Q: Which surface does this minibinder cover on its target, a bacterial acyl-CoA dehydrogenase?

The target sequence: MIGEPGEGFKIAMSAIDQGRFTVAAGACGLIRACLEASVKYCHERQAFGQEIGRFQLVQQMIAKMVRGYETSRLLVFRAAELKNRGIRNTRETSLAKWHACDCAFEAANDAVQIHGAYGYSNEYPVERYLRNARGAVIYEGTREIHTILQAEYALGYRVDKPLRCPQPPAQGYEAVAARG

The starting binder: MRDLRELDPETALALARRAREQYADDAIRFDDPGTVAGIVDNPDDDGRTYLVMAYVDGDTLEVRDAEAFLLEEDDR

In silico complex, binder last:
């Protein structure tokens, strides 16, 4: 069986878009996990007679997690809207994956910083979050790949073509995440 | 453009748990904690479609918490 040049590439591009969407959604969860762990620790840990959440440098890190989480959710939502309508969403999915993963990595680093020396112990989950966030930056296209894609779309050097195969229908979480 | 319509946490969790059984075998997941995203129909809201983002236990895939956002294709 001999396929035409490009047909295997088109099928792989559809699978790549699904994988990037899945990683972007996972990165949103990682940001949220970092935020929740850090907020909890901020109330538990005292320094200089007050909760460490009272210090503005700590508040700055918390605020960045909030911002990263809220913006990443919106980008994932936008990609999902287009996917639900059967519209090719390569640009939106690439942007969501790039942004959410960068925010997750920053949030994980800040979460470890907030926890201080305890951030590297197995008593707190944030070191695990950092390892996961590092992987997310690598999976489904590096940061460099996504920056090139976004620039190409903005410059008009890249345009989406309709998919030759319909995207798989949603069949619950796994249909979107696993088949992607 | 579009208002982001989010279900309350209890309703989102119930939706995520119901939907989990439809796709648990094919999930790609991060190590603990895991997060899975799915586009699901909600029978309790006239079959409207939601983006569900679920926090799952990586070992058991039990949903610990979830967010759900309405995906309405036609709004005008």
């Amino acid at each position: 069986m001999i396929g035409e040049p490009g047909e295997g590439f088109k099928i792989a591009m559809s699978a790549i878009d699904q994988g990037r969407f899945t990683v972007a959604a996972g990165a949103c969860g990682l940001i949220r996990a970092c935020l929740e762990a850090s907020v909890k620790y901020c109330h538990e840990r005292q320094a200089f007679g007050q909760e460490i959440g009272r210090f503005q440098l700590v508040q700055q890190m918390i605020a960045k997690m909030v911002r990263g989480y809220e913006t990443s959710r919106l980008l994932v939502f936008r990609a999902a809207e287009l996917k639900n309508r059967g519209i090719r969403n390569t640009r939106e999915t690439s942007l969501a994956k790039w942004h959410a993963c960068d925010c997750a990595f920053e949030a994980a680093n800040d979460a470890v910083q907030i926890h201080g020396a305890y951030g590297y112990s197995n008593e707190y989950p944030v070191e695990r979050y950092l390892r996961n966030a590092r992987g997310a930056v690598i999976y489904e296209g590096t940061r460099e790949i996504h920056t090139i894609l976004q620039a190409e779309y903005a410059l008009g050097y890249r345009v989406d073509k309709p998919l030759r195969c319909p995207q798989p229908p949603a069949q619950g979480y796994e249909a979107v995440a696993a088949r992607g | 453009m579009r208002d982001l319509r989010e279900l309350d946490p209890e309703t989102a969790l119930a939706l995520a748990r119901r939907a989990r059984e439809q796709y648990a075998d094919d999930a790609i997941r991060f190590d603990d904690p895991g997060t899975v995203a799915g586009i699901v129909d909600n029978p309790d809201d006239d079959g409207r479609t939601y983006l569900v983002m679920a926090y799952v236990d990586g070992d058991t895939l039990e949903v610990r918490d979830a967010e759900a956002f309405l995906l309405e294709e036609d709004d005008r």

A: A mostly helical face, against which the binder lays a four-stranded sheet. The target offers hydrophobic surface around Val23 and Phe77, with charges at Arg32, Arg73, Glu81 and Arg128. All structures and binding outcomes here are computed, not measured. Each mutant is compared with the parent sequence, the best binder so far.

Q: Any binding benefit from G58A?

A: Yes, a large predicted benefit. Neither glycine nor alanine at this loop position keeps contact with the target. The binder shifts, and its Leu4, Ile28 and Asp31 gain packing on the target's Leu74, Val23 and Asn132, respectively. Alanine may act indirectly by restricting the loop's backbone. This mutant becomes the parent sequence.

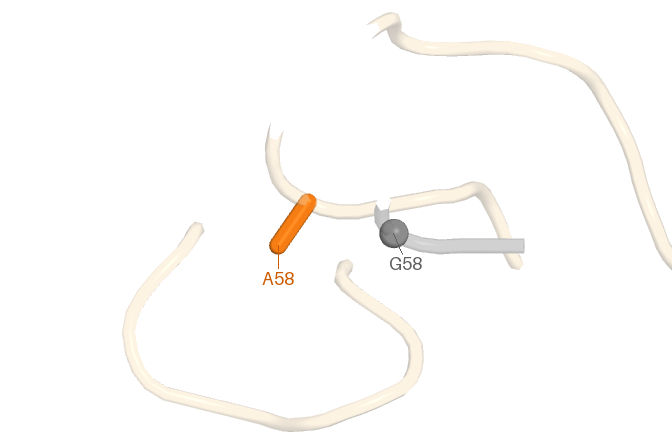
G58A, with no target residue near enough to draw; close-ups show old side chains gray, new ones orange and target residues blue. Only one of the repeated predictions is pictured each time, with dashes for its possible hydrogen bonds; some don't hold up in repeat predictions, and the text doesn't count them.

Q: If the D26Q and I28F mutant were made, would it lose grip on the target?

A: Yes, its predicted grip loosens sharply. Asp26, in a loop, rests on the target's Gln18, and Ile28, in the first strand, on Thr22 and Val23. The mutant has no reliable placement, and the pairing hides which swap is responsible.

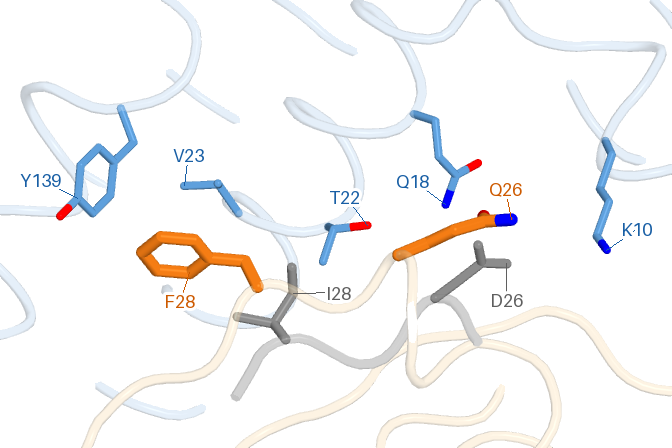
D26Q and I28F, with target Gln18, Thr22, Val23 and Tyr139.

Q: Rate L71I: helps, hurts, or neutral?

A: It hurts badly in the prediction. Leu71, in a loop, nestles against the target's Phe77, Ala80, Glu81 and Asn84. With isoleucine, the docking becomes uncertain. Both are hydrophobic, but isoleucine branches closer to the backbone, so shape probably matters here.

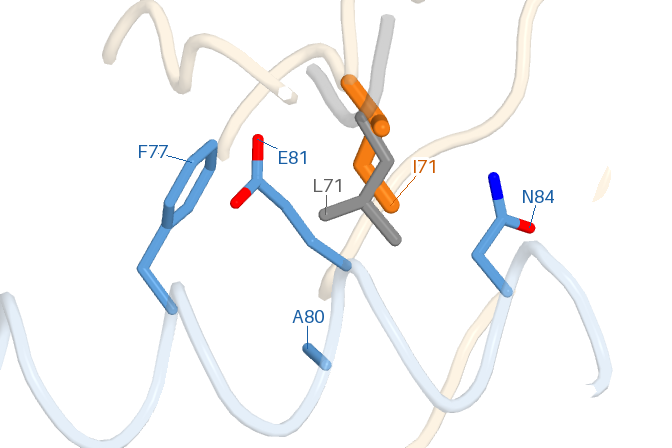
L71I laid onto the parent's pose, with target Phe77, Ala80, Glu81 and Asn84.

Q: Does D26Q alone benefit binding?

A: No, it is a large predicted liability. Asp26 packs against the target's Gln18, whereas the longer, neutral glutamine only grazes Gln18 and Thr22. The binder shifts, losing contacts with the target's Leu74, Thr22 and Arg32 elsewhere. In this parent sequence, glutamine apparently finds no firm hold.

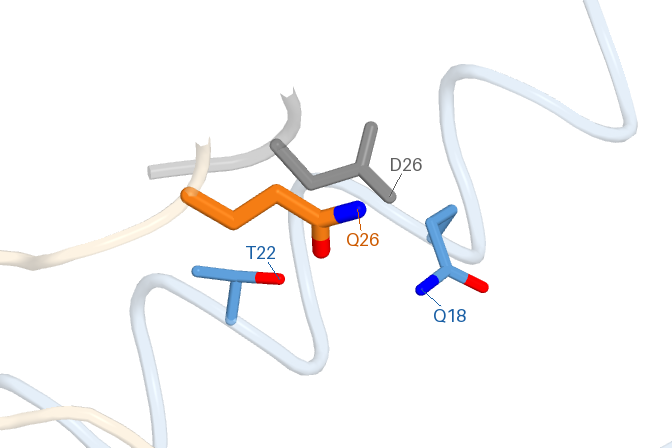
D26Q, with target Gln18 and Thr22.

Q: Would a mutant with A37E and F69V lose grip?

A: Yes, a great deal, as modelled. Ala37, in the second strand, sits against the target's Phe21 and Thr22, while Phe69, in the fourth, covers Arg73 and Phe77. No dependable pose emerges. Glutamate could crowd a charge into a tight spot, and valine gives up aromatic surface, but neither effect is isolated.

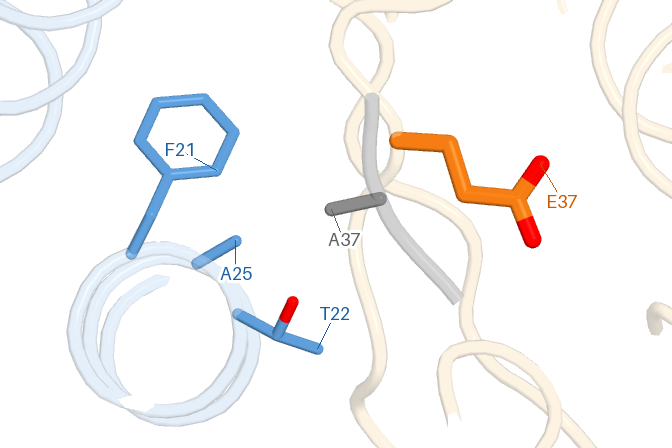
A37E laid onto the parent's pose, with target Phe21, Thr22 and Ala25.

Q: Rate I28F together with P33L.

A: The pair is predicted to hurt badly. Phe28 keeps isoleucine's contacts with the target's Thr22 and Val23 and adds Tyr139. In the second strand, Leu33 reaches the target's Tyr129 and Asn132, where proline had no lasting contact. But the binder shifts, and its Glu6 loses a salt bridge to Arg73 while Asp31 and Ala37 lose packing. The local gains seem to come at the expense of the wider fit.

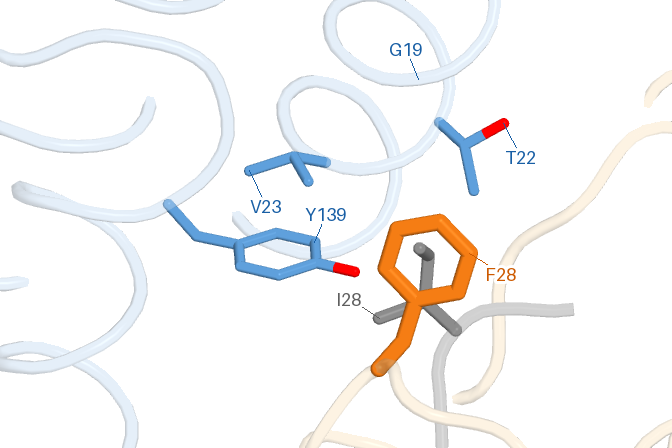
I28F, with target Gly19, Thr22, Val23 and Tyr139.

Q: Any benefit from M1L with F30T?

A: None. They are a major predicted liability. Met1, at the binder's tip, touches the target's Leu74, and Phe30, in the first strand, lies on Ala136 and Tyr139. The mutant cannot be placed with confidence. Losing the aromatic ring is a plausible cause, though M1L may contribute.

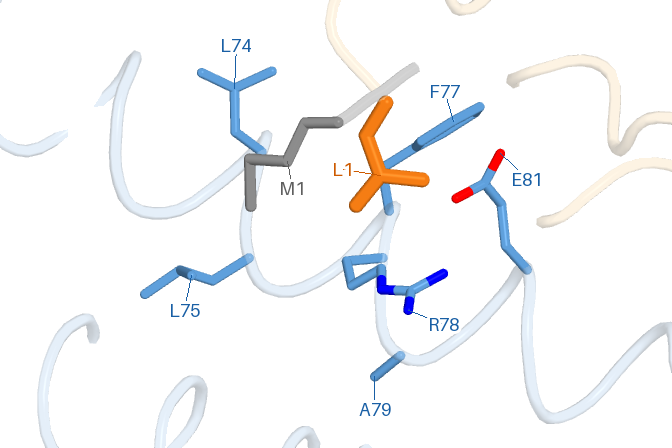
M1L laid onto the parent's pose, with target Leu74, Phe77, Arg78 and Glu81.

Q: Would P33L on its own loosen the grip?

A: Yes, the predicted grip is far weaker. Pro33 makes no steady contact, yet leucine leaves the docking unresolved, so lost contacts at this position cannot explain it. Proline's backbone restraint may matter in this parent sequence.

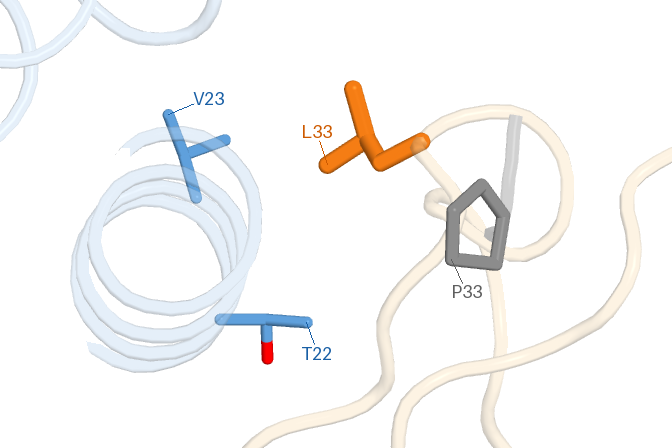
P33L laid onto the parent's pose, with target Thr22 and Val23.

Q: Does I28F alone help, hurt, or make no difference?

A: It hurts severely in the model. Ile28's packing on the target's Thr22 and Val23 gives way to an uncertain pose. All three mutants with Phe28 fare poorly, suggesting that this spot suits a compact aliphatic side chain better than a ring.

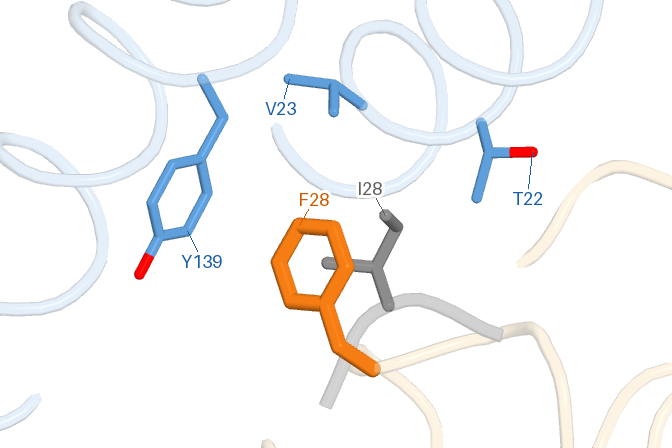
I28F, with target Thr22, Val23 and Tyr139.

Q: Is there a binding benefit from D31Y?

A: No, the predicted cost is heavy. Asp31, in a loop, leans on the target's Asn132, and with tyrosine no trustworthy arrangement appears. The ring's bulk or the missing negative charge could be responsible.

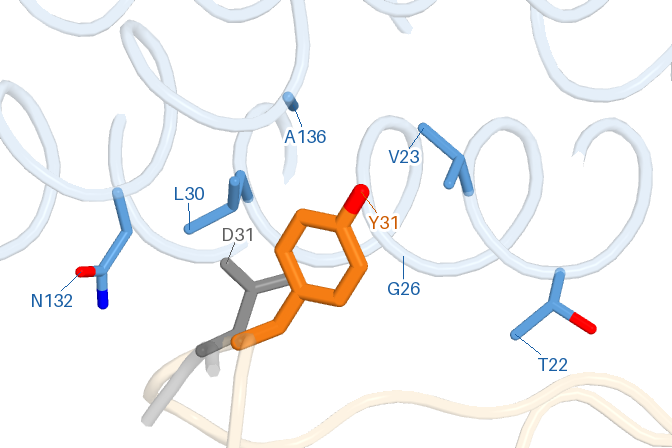
D31Y, with target Val23, Leu30, Asn132 and Ala136.

Q: If D26Q and P33L were combined, would the mutant lose grip?

A: No, its predicted grip tightens. Gln26 keeps aspartate's packing on the target's Gln18 and adds a hydrogen bond to it. Leu33 finds a hydrophobic partner in the target's Leu30, which proline lacked, although binder Asp31 leaves Asn132. Each swap alone does much worse, so the benefit belongs to the pair, for reasons the contacts don't fully reveal. Both join G58A in the parent sequence.

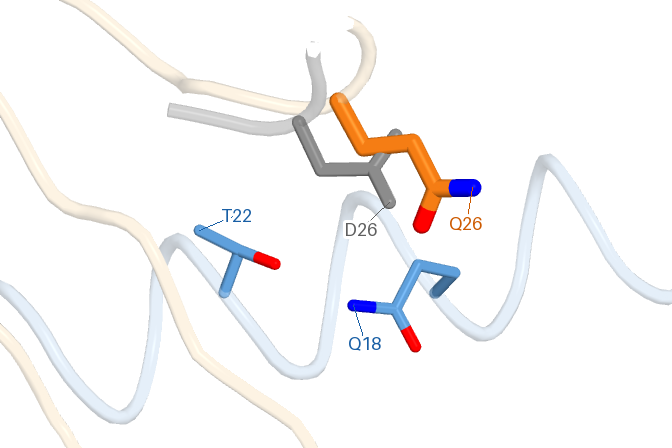
D26Q, with target Gln18 and Thr22.

Q: Rate D32Y with L71K.

A: They hurt greatly, by prediction. Asp32, in a loop, forms a salt bridge with the target's Arg128, and Leu71 occupies the patch around Phe77 and Ala80. The mutant finds no convincing pose. Tyrosine cannot make that bridge, and lysine brings charge to a partly nonpolar site; either could be to blame.

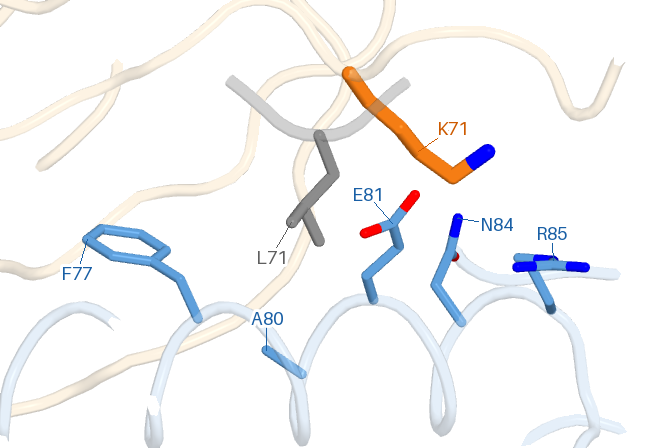
L71K, with target Phe77, Ala80, Glu81, Asn84 and Arg85.

Q: Any benefit from A66L?

A: None; it is a serious predicted liability. Ala66, in the fourth strand, only brushes the target's Arg32, yet leucine makes the placement unreliable. That faint contact explains little. The extra bulk might disturb the binder's own sheet.

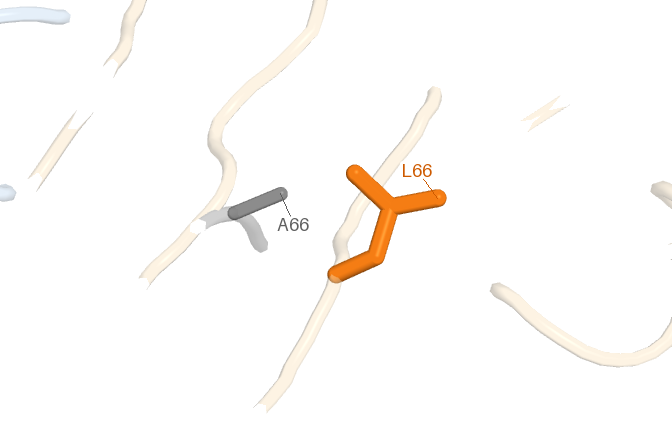
A66L, with no target residue near enough to draw.

Q: Would the D74R mutant lose grip?

A: Yes, its modelled grip loosens greatly. Neither residue at this position in the binder's tail holds on to the target. The pose shifts, however: binder Arg2 loses its salt bridge to Glu81, and Leu4 leaves the target's Leu74 and Phe77. The charge reversal may unsettle the binder's other end indirectly.

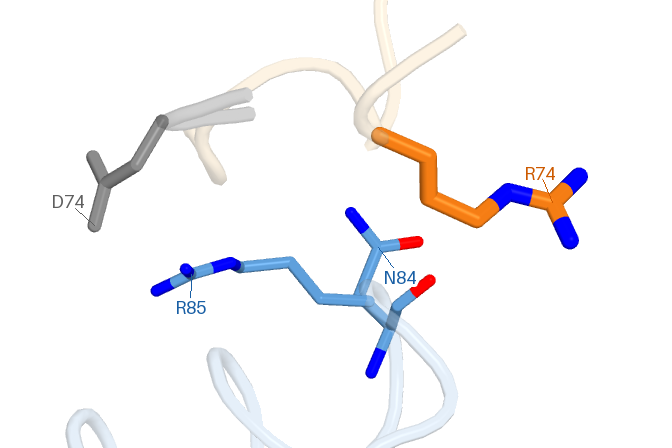
D74R with the old binder laid onto the new pose, beside target Asn84 and Arg85.

Q: Rate I39A: helps, hurts, or neutral?

A: It hurts, in the prediction. Ile39, in the second strand, packs against the target's Lys83 and Asn84, while alanine scarcely reaches Asn84. Binder Tyr55 gains contact with Gly26, but Thr49 loses its hydrogen bond to Asn84, Leu51 its packing on Val76, and Arg2 its bridge to Glu81. Isoleucine's bulk probably supports this edge of the interface.

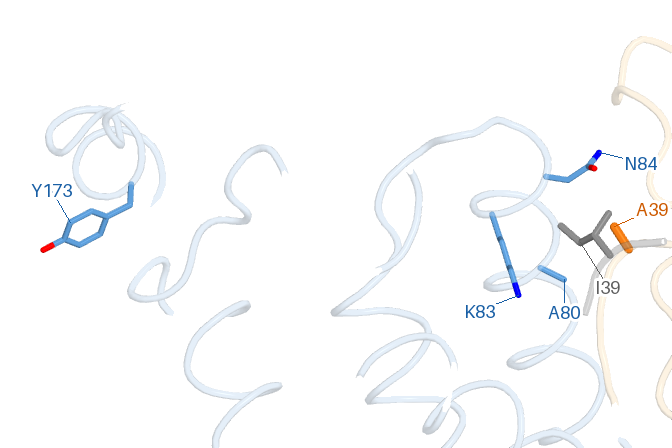
I39A, with target Ala80, Lys83, Asn84 and Tyr173.

Q: Do L33H and E67Y bring a benefit?

A: No, they carry a large predicted penalty. Position 33 trades the target's Leu30 for Asn132. In the fourth strand, Tyr67 still packs on the target's Arg32 but lacks glutamate's bonds to Tyr69 and Arg73. Binder Glu6 gains a bridge to Arg32, while Asp65 and Arg2 lose theirs and Phe30 leaves Val23. Removing an acid between two arginines looks costly, but histidine may share the blame.

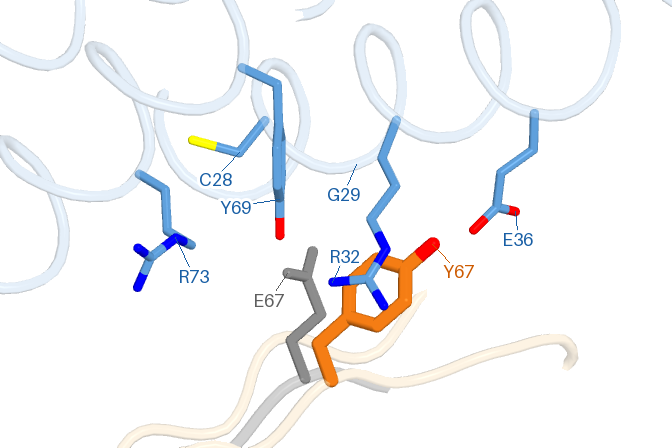
E67Y, with target Arg32, Glu36, Tyr69 and Arg73.

Q: Would D3F with D31H loosen the grip?

A: Yes, sharply, according to the model. Asp3, in the opening loop, skims the target's Phe77, and phenylalanine makes no stable contact. Asp31 now has a salt bridge to the target's Arg131, which histidine trades for a backbone hydrogen bond with Asn132. The binder shifts, gaining the target's Ala80 but losing contacts with Leu74, Arg73 and Leu30. As with D31Y, losing the acid may matter, though D3F clouds the comparison.

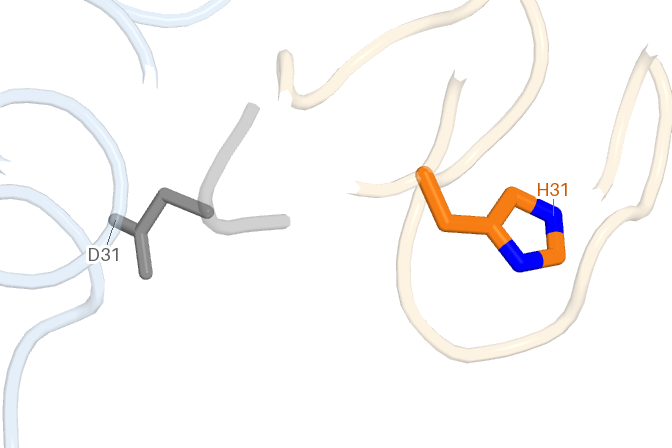
D3F and D31H's close-up shows D31H, with the old binder laid onto the new pose and no target residue near enough to draw.

Q: How does Y23L rate?

A: It is predicted to hurt badly. Tyr23, in the binder's helix, lightly touches the target's Gln18, and leucine keeps no contact. The shifted sheet gains packing on the target's Cys28, Gly29 and Arg32, but binder Leu4, Glu6 and Gln26 lose Leu74, Arg73 and Gln18. Tyrosine may help position the binder more than it binds directly.

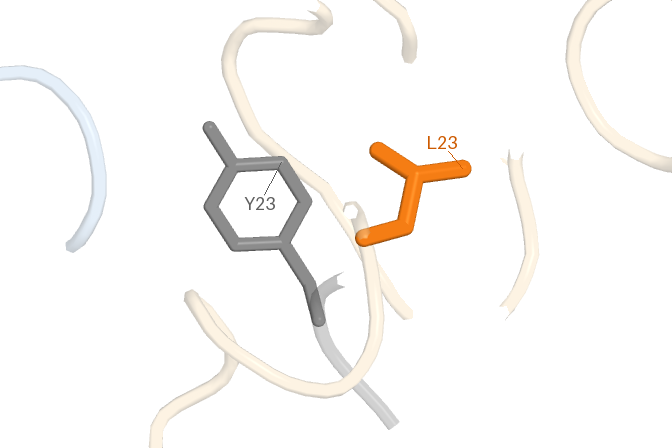
Y23L with the old binder laid onto the new pose, and no target residue near enough to draw.

Q: Which design comes out best?

A: The mutant carrying G58A, D26Q and P33L, which has a confidently modelled interface and far better predicted binding than the start.

Its sequence: MRDLRELDPETALALARRAREQYADQAIRFDDLGTVAGIVDNPDDDGRTYLVMAYVDADTLEVRDAEAFLLEEDDR

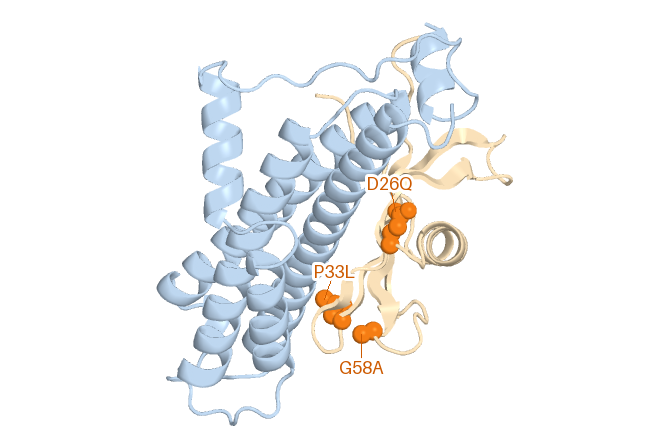
The final complex, with the target pale blue, the binder pale orange and the changed side chains as orange spheres.

Q: What does this target want from a binder?

A: The predictions favor well-fitted hydrophobic side chains surrounded by complementary charges. Binder Leu4, Leu51, Phe69 and Leu71 gather around the target's Phe77, with Ile39 against Lys83 and Asn84. Compact Ile28 and aromatic Phe30 cover the target's Val23, while small Ala37 fits against Phe21 and Thr22.

The target's arginines are met by acids: binder Glu6 and Glu67 at Arg73, Asp65 at Arg32, Asp31 at Arg131 and Asp32 at Arg128. Binder Arg2 pairs with Glu81. Gln26 and Leu33, meeting the target's Gln18 and Leu30, are favored only together, and Ala58 helps without touching.

The predictions argue against rings at binder positions 28 and 31, shrinking Ile39 or reshaping Leu71, and, less certainly, replacing Asp32 or Glu67. They also favor keeping Tyr23, Ala66 and Asp74, despite their having little or no contact with the target.